User: The target is archease from Acidobacteriota: MRRLLDHTADLRAEIEAPDLDALHAEAAALVRETLVGDSPVAGRVERRLAREGEDDAERFFRFVRELVYLFDAEGFLPSSARIEGDEVVVAGERFEPARHVAERQVKALTRHRFRFESGPGGARAELVFDL

The starting nanobody, numbered sequentially: QVQLQESGGGLVQAGGSLRLSCAASGRTESLAFIGWFRQAPGKEREFVTAIMWAGVFTNYADSVKGRFTISRDNAKNTAYLQMNSLKPEDTAVYYCAGQGFRAGAKGGDLWYWGQGTQVTVSS

Modelled complex:
Amino acid sequence: MRRLLDHTADLRAEIEAPDLDALHAEAAALVRETLVGDSPVAGRVERRLAREGEDDAERFFRFVRELVYLFDAEGFLPSSARIEGDEVVVAGERFEPARHVAERQVKALTRHRFRFESGPGGARAELVFDL
Amino acid sequence: QVQLQESGGGLVQAGGSLRLSCAASGRTESLAFIGWFRQAPGKEREFVTAIMWAGVFTNYADSVKGRFTISRDNAKNTAYLQMNSLKPEDTAVYYCAGQGFRAGAKGGDLWYWGQGTQVTVSS
């Protein structure tokens, strides 16, 4: 006899945008919505995140992973994002329990079923968060 | 369904220290944050501090930064508030508070509250 006592559901999401810059904005919105749902998030501060990786797919993956980390480490909630050269500029604010409602726990961005495409016809990604 | 049990309040001289504890029980995996609010006589309840239940982020009200430190021991399901350099203005009832994840609440309560602990700081 075997039974599963506990298991965690992953969150799969697909985002798409006209270009790579707009895809970063969609990723920031996805992370925000996953963390705090429809809680309003103001652009009170900016963070500049280095675009690190061997190609656009790896740089995008690391960007989304960094947003998840910043919430865990500093309570940072993104309101917007744009590419500026070799950085992504992310506006947002810190989580405040009196103003924001936590929606879901996000443990990590996983590489499982990560997909990324970018070209003249647009940009798109499939992301899986471990909850 | 999370229950919060507080302890550690009391009377202390200005400049002194106190440590508050808040033990959580029940479905603690549903907690996003645990922390404290306080309410002085004649004033609104105000945020003091919170810590992520399953993370490291802490948030402090400006009035307590540098003097108060929140921590947690998840093996004991307990949060601690170390209050140093206490001032008469810190006199209040301190309420342990927890916020649950909305996705896990299924329409239930998002906030859990302890009974409150009096902290009185004399000059």
């Amino acid at each position: 006899m075997r039974r599963l006592l506990d298991h965690t559901a992953d969150l799969r999401a697909e985002i798409e945008a006209p270009d790579l810059d707009a895809l970063h904005a969609e990723a920031a919105a996805l992370v925000r919505e996953t963390l705090v749902g429809d809680s309003p998030v103001a652009g009170r501060v900016e963070r500049r995140l280095a675009r690190e990786g061997e190609d656009d797919a790896e740089r995008f993956f690391r960007f989304v992973r960094e947003l998840v980390y910043l919430f865990d480490a500093e309570g940072f909630l993104p309101s917007s994002a744009r590419i500026e050269g070799d950085e992504v500029v992310v506006a947002g604010e810190r989580f405040e329990p009196a103003r924001h409602v936590a929606e879901r726990q996000v443990k990590a961005l996983t590489r499982h079923r990560f997909r990324f495409e970018s070209g003249p016809g647009g940009a798109r990604a499939e992301l899986v968060f471990d909850l | 369904q999370v229950q919060l049990q507080e302890s550690g309040g009391g009377l202390v001289q200005a400049g002194g220290s106190l440590r508050l504890s808040c033990a959580a029980s029940g479905r603690t995996e549903s907690l996003a944050f645990i922390g404290w609010f306080r309410q002085a006589p004649g004033k609104e309840r105000e945020f003091v501090t919170a810590i992520m239940w399953a993370g490291v982020f802490t948030n402090y009200a400006d009035s307590v930064k540098g003097r108060f430190t929140i921590s947690r021991d998840n093996a004991k399901n307990t949060a601690y508030l170390q209050m140093n350099s206490l001032k008469p203005e810190d006199t209040a009832v301190y309420y342990c508070a927890g916020q649950g994840f909305r996705a896990g609440a299924k329409g239930g309560d998002l906030w859990y509250w302890g009974q409150g602990t009096q902290v009185t700081v004399s000059s």

Reply: All structures and binding effects discussed here are predictions, not measurements.

User: What does G55R do in the binder's CDR2?

Reply: Predicted affinity falls. Gly55 only grazed the target's Asp72, whereas arginine forms a salt bridge with it, but binder Ala103 loses contact with target Arg104. The new charge pair may not repay the loss of glycine's backbone freedom.

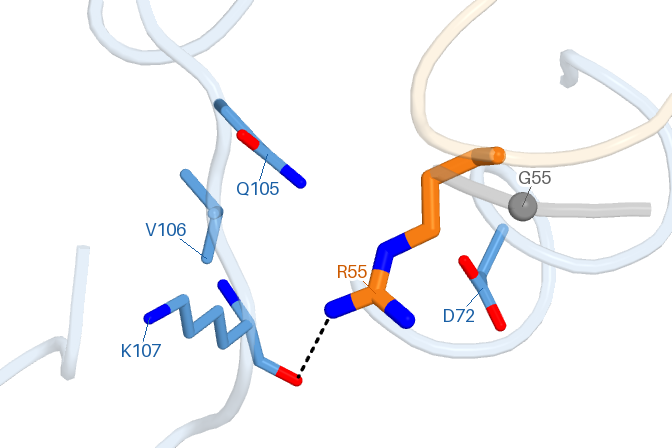
G55R near target Asp72, with the old side chain gray, the new one orange and target residues blue. These views use one predicted model apiece and draw its polar contacts as dashes; the text follows the consensus of the predictions, so the two can differ.

User: And V56K/F101L?

Reply: This mutant lowers predicted affinity. Lys56 gains a backbone hydrogen bond with target Asp72, but in CDR3, Leu101 covers less of the target's Ala102–Gln105 stretch than phenylalanine did, missing Gln105. Binder Phe47, Asn59 and Ala103 also lose contacts. Either edit could be responsible.

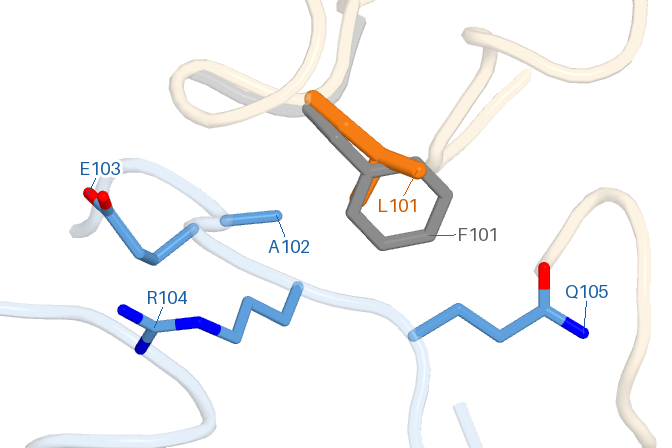
F101L beside target Ala102 through Gln105.

User: What about F101L/A103V?

Reply: Predicted affinity falls sharply. Val103 keeps alanine's contacts, including the backbone hydrogen bond with target Glu103, while Leu101 loses Glu103 and Gln105. Leucine may cover this stretch less well than a flat ring, though valine could contribute too.

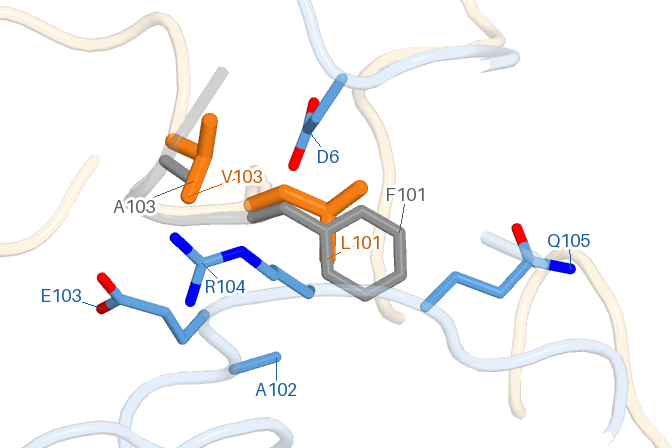
F101L/A103V with target Ala102 through Gln105.

User: How does V56P/F101Y fare?

Reply: Predicted affinity rises, making this the current lead. Pro56 rests against target Asp72, which valine only brushed, and Tyr101 keeps the ring's contacts from Ala102 to Gln105. Proline may stiffen CDR2, and tyrosine's hydroxyl may suit the polar surroundings, but their effects can't be separated.

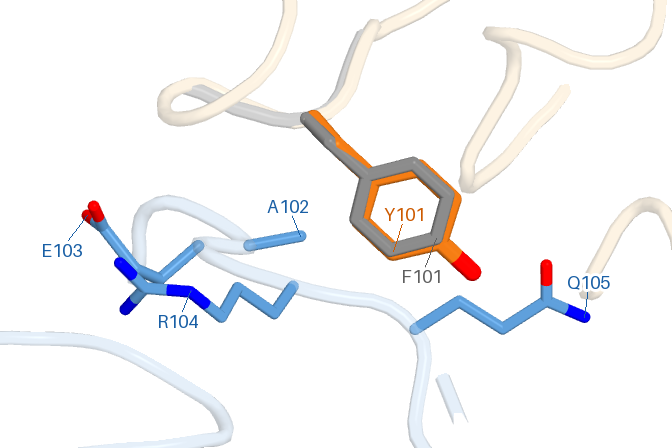
F101Y alongside target Ala102 through Gln105.

User: What if the current lead takes N59P/Y101H?

Reply: Predicted affinity declines. His101 touches the same target residues as tyrosine. Pro59 meets target Pro97 but cannot donate asparagine's hydrogen bond to the Phe95 backbone. Binder Met52 and Phe57 gain contact with Phe95, while Thr58 and Gln99 lose hydrogen bonds. Those polar losses may outweigh the new packing.

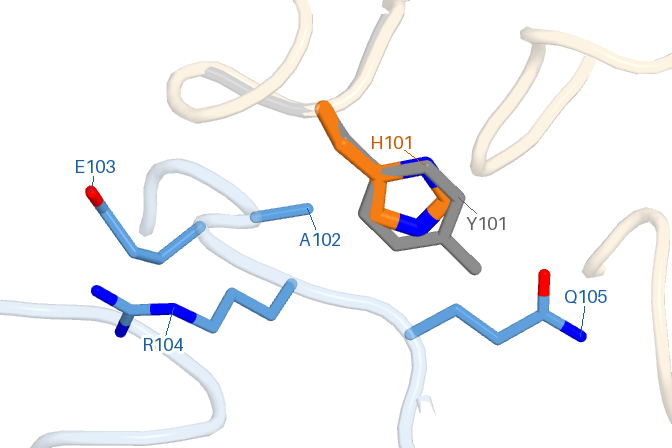
Y101H next to target Ala102 through Gln105.

User: And F57Y alone?

Reply: Up goes the predicted affinity, and this becomes the current lead. The CDR2 ring still lies against target Glu74, Gly75 and Arg94, and now also touches Phe95 and hydrogen-bonds to its backbone. The added hydroxyl probably explains the gain, supplying a donor without sacrificing packing. Binder Leu110 also reaches target Val101.

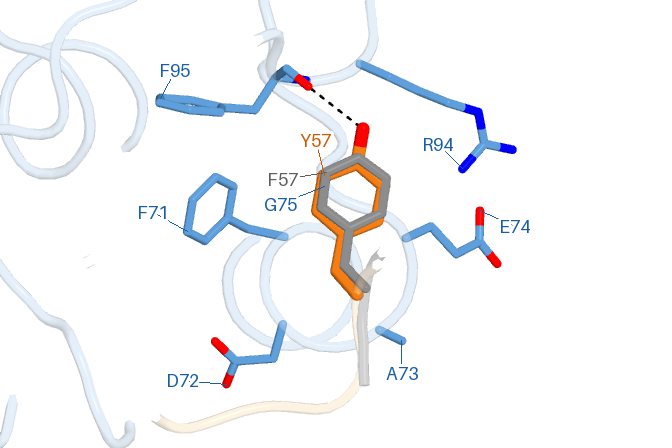
F57Y among target Glu74, Gly75, Arg94 and Phe95.

User: What happens with A50R/Y57N?

Reply: There is a large fall in predicted affinity. Arg50, replacing an alanine that skimmed target Pro97, hydrogen-bonds to the Phe95 backbone. Asn57 bonds to the Glu74 backbone but gives up Gly75, Arg94 and Phe95, and binder Met52 and Gln99 lose contacts too. New hydrogen bonds apparently cannot offset the lost packing.

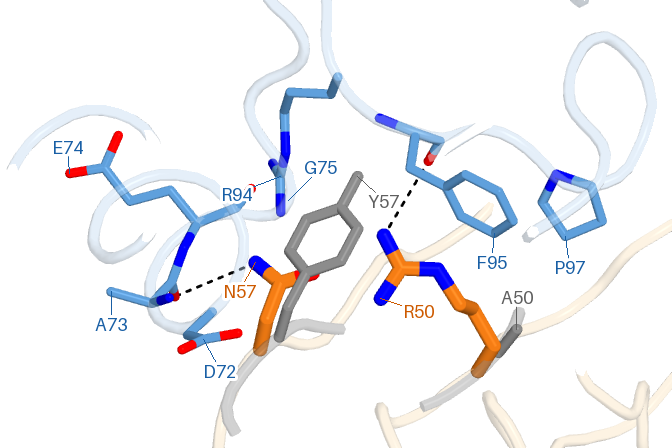
A50R/Y57N with target Glu74, Arg94, Phe95 and Pro97.

User: How about Y101E/A103W?

Reply: Predicted affinity drops steeply, and no reliable binding arrangement emerges. Glutamate could be repelled by target Glu103, which tyrosine lay against, and tryptophan could crowd alanine's backbone hydrogen bond. Both ideas are conjecture.

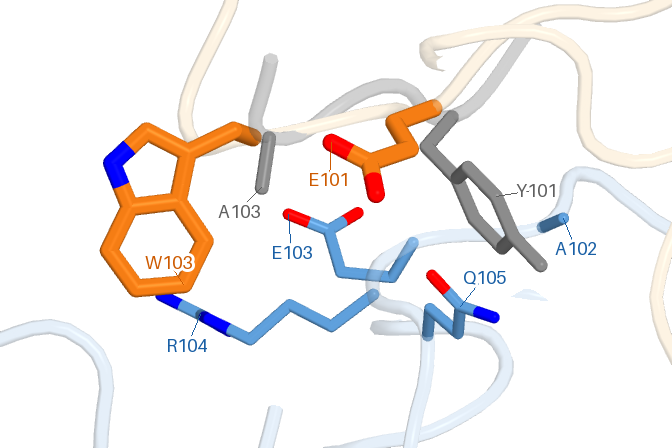
Y101E/A103W laid onto the earlier design's pose, by target Ala102 through Gln105.

User: What does M52K/Y101V give?

Reply: A much lower predicted affinity. In CDR2, Lys52 forms a salt bridge with target Asp72 but abandons methionine's contact with Phe71. Val101 no longer reaches target Ala102. Binder Leu31 gains a hydrogen bond to Gln105, while Phe33 and Arg102 lose packing. Nonpolar coverage seems to be worth more here than the polar gains.

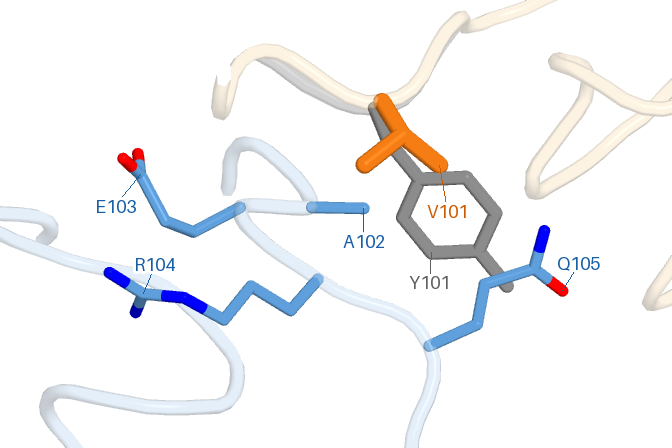
Y101V facing target Ala102 through Gln105.

User: And Y101I/W111H?

Reply: Predicted affinity falls a long way. Ile101 retains only target Arg104 and Gln105, and His111 lacks tryptophan's hold on Pro97. Binder Leu31 gains its bond to Gln105, but Arg102 loses a backbone bond with Glu103. Shrinking both aromatic side chains probably loosens CDR3.

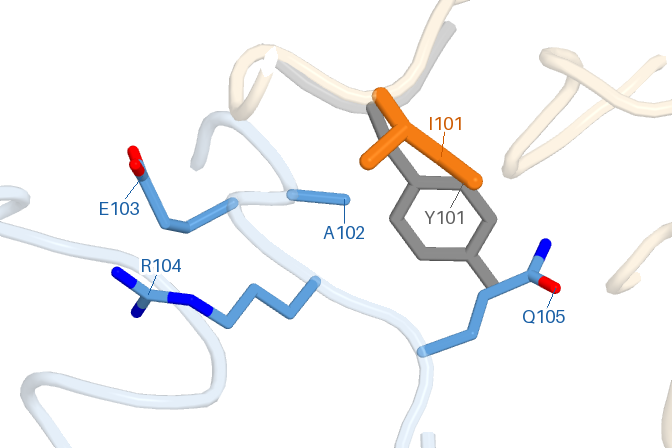
Y101I near target Ala102 through Gln105.

User: What about N59G?

Reply: Predicted affinity goes down. Glycine makes no lasting target contact, so the hydrogen bond to the Phe95 backbone disappears, and binder Leu110 slips off target Val101. This lone edit suggests that asparagine's amide is useful, consistent with the Pro59 mutant.

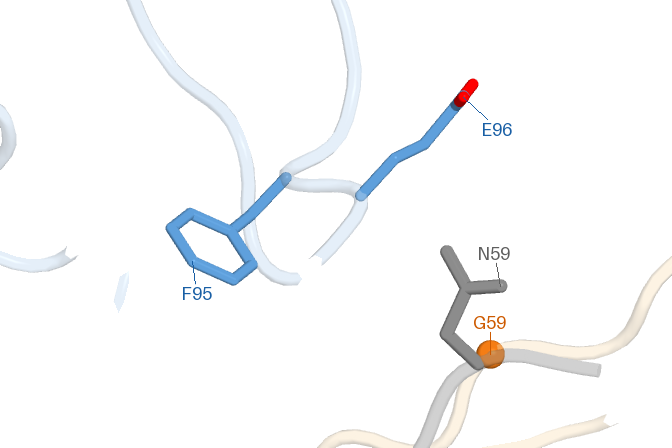
N59G beside target Phe95 and Glu96.

User: How does Y57R/R102T compare?

Reply: Its predicted affinity is far lower, and its placement on the target is uncertain. The edits remove the Tyr57 ring and binder Arg102, which formed salt bridges with target Asp38 and Glu103. Either loss could matter, but there are no dependable new contacts to judge by.

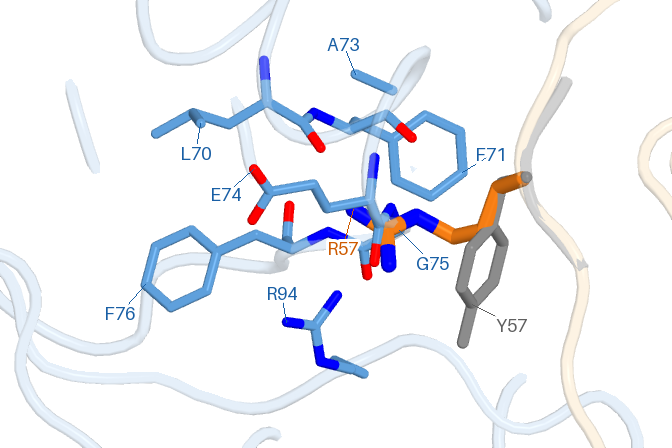
Y57R laid onto the earlier design's pose, near target Glu74, Gly75 and Arg94.

User: And Y57I/Y101V?

Reply: Predicted affinity plunges, again without a trustworthy pose. Short, branched side chains plausibly cannot span the surfaces these tyrosines covered, and isoleucine has no hydroxyl to offer the target's Phe95 backbone.

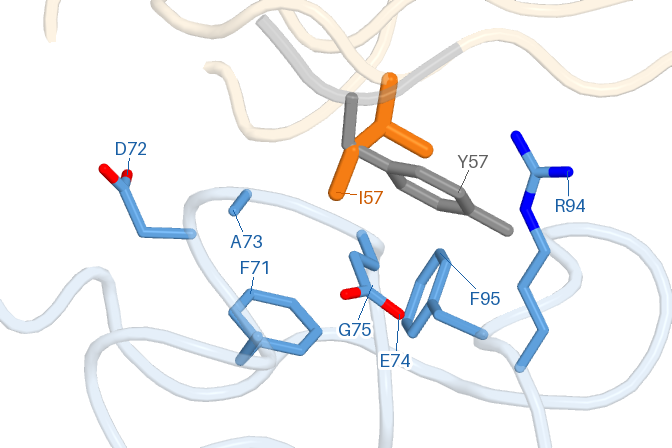
Y57I with target Glu74, Gly75, Arg94 and Phe95.

User: What comes of Q99M/G104L?

Reply: Predicted affinity rises, so this mutant is now the current lead. In CDR3, Gln99 hydrogen-bonded to the backbones of target Pro97, His100 and Ala102. Methionine instead nestles against Phe95, Pro97, Val101 and Ala102, a nonpolar patch that likely suits it. Binder Ala103 loses contact with Arg104. Like glycine, Leu104 has no persistent target contact, though it could contribute by shaping the loop.

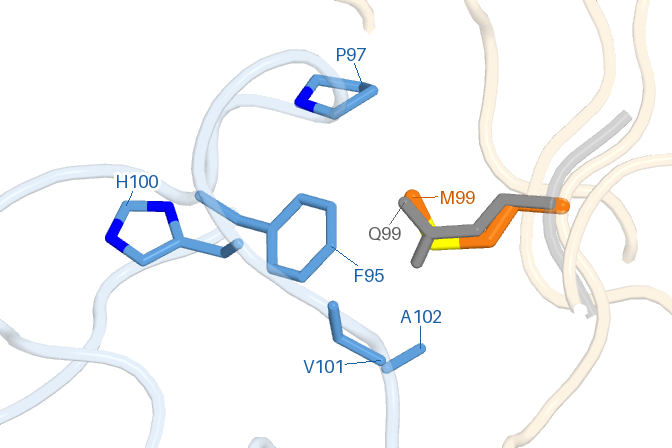
Q99M amid target Phe95, Pro97, Val101 and Ala102.

User: And R102F/A103Y?

Reply: Predicted affinity falls heavily, and the binder shifts position. Neither new ring holds onto the target, so the salt bridges to Asp38 and Glu103 vanish, along with the backbone bonds to Ala102 and Glu103. Bulky, uncharged residues seem poorly matched to this acidic spot.

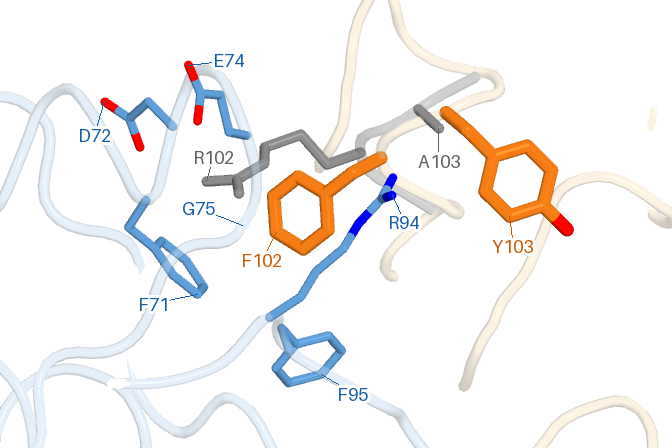
R102F/A103Y, with the old binder laid onto the new pose and target Phe71, Asp72, Arg94 and Phe95 drawn.

User: Which design is best overall?

Reply: The one carrying V56P/F57Y/Q99M/F101Y/G104L, with a confidently modelled interface and far higher predicted affinity than the start: QVQLQESGGGLVQAGGSLRLSCAASGRTESLAFIGWFRQAPGKEREFVTAIMWAGPYTNYADSVKGRFTISRDNAKNTAYLQMNSLKPEDTAVYYCAGMGYRALAKGGDLWYWGQGTQVTVSS

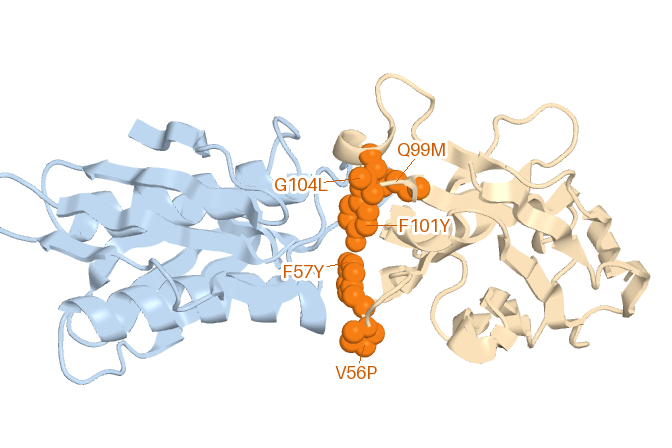
The final complex, target pale blue and binder pale orange, with side chains that differ from the start as orange spheres.

User: What does this target want from a binder?

Reply: The predictions favor nonpolar coverage of the target's Phe71, Phe95 and Pro97, supplied by binder Phe33, Phe47, Met52, Met99 and Trp111. They favor hydrogen-bond donors to the Phe95 backbone from Tyr57 and Asn59, the two residues best supported by single edits. In CDR3, they favor tyrosine or phenylalanine at 101 along the target's Ala102–Gln105, arginine at 102 for Asp38 and Glu103, and a small residue at 103 for backbone pairing.

They disfavor smaller replacements for the rings at 57 and 101, bulk at 103, and positive charges at 52 or 55 facing Asp72. Most of that evidence comes from paired edits, so individual preferences remain tentative.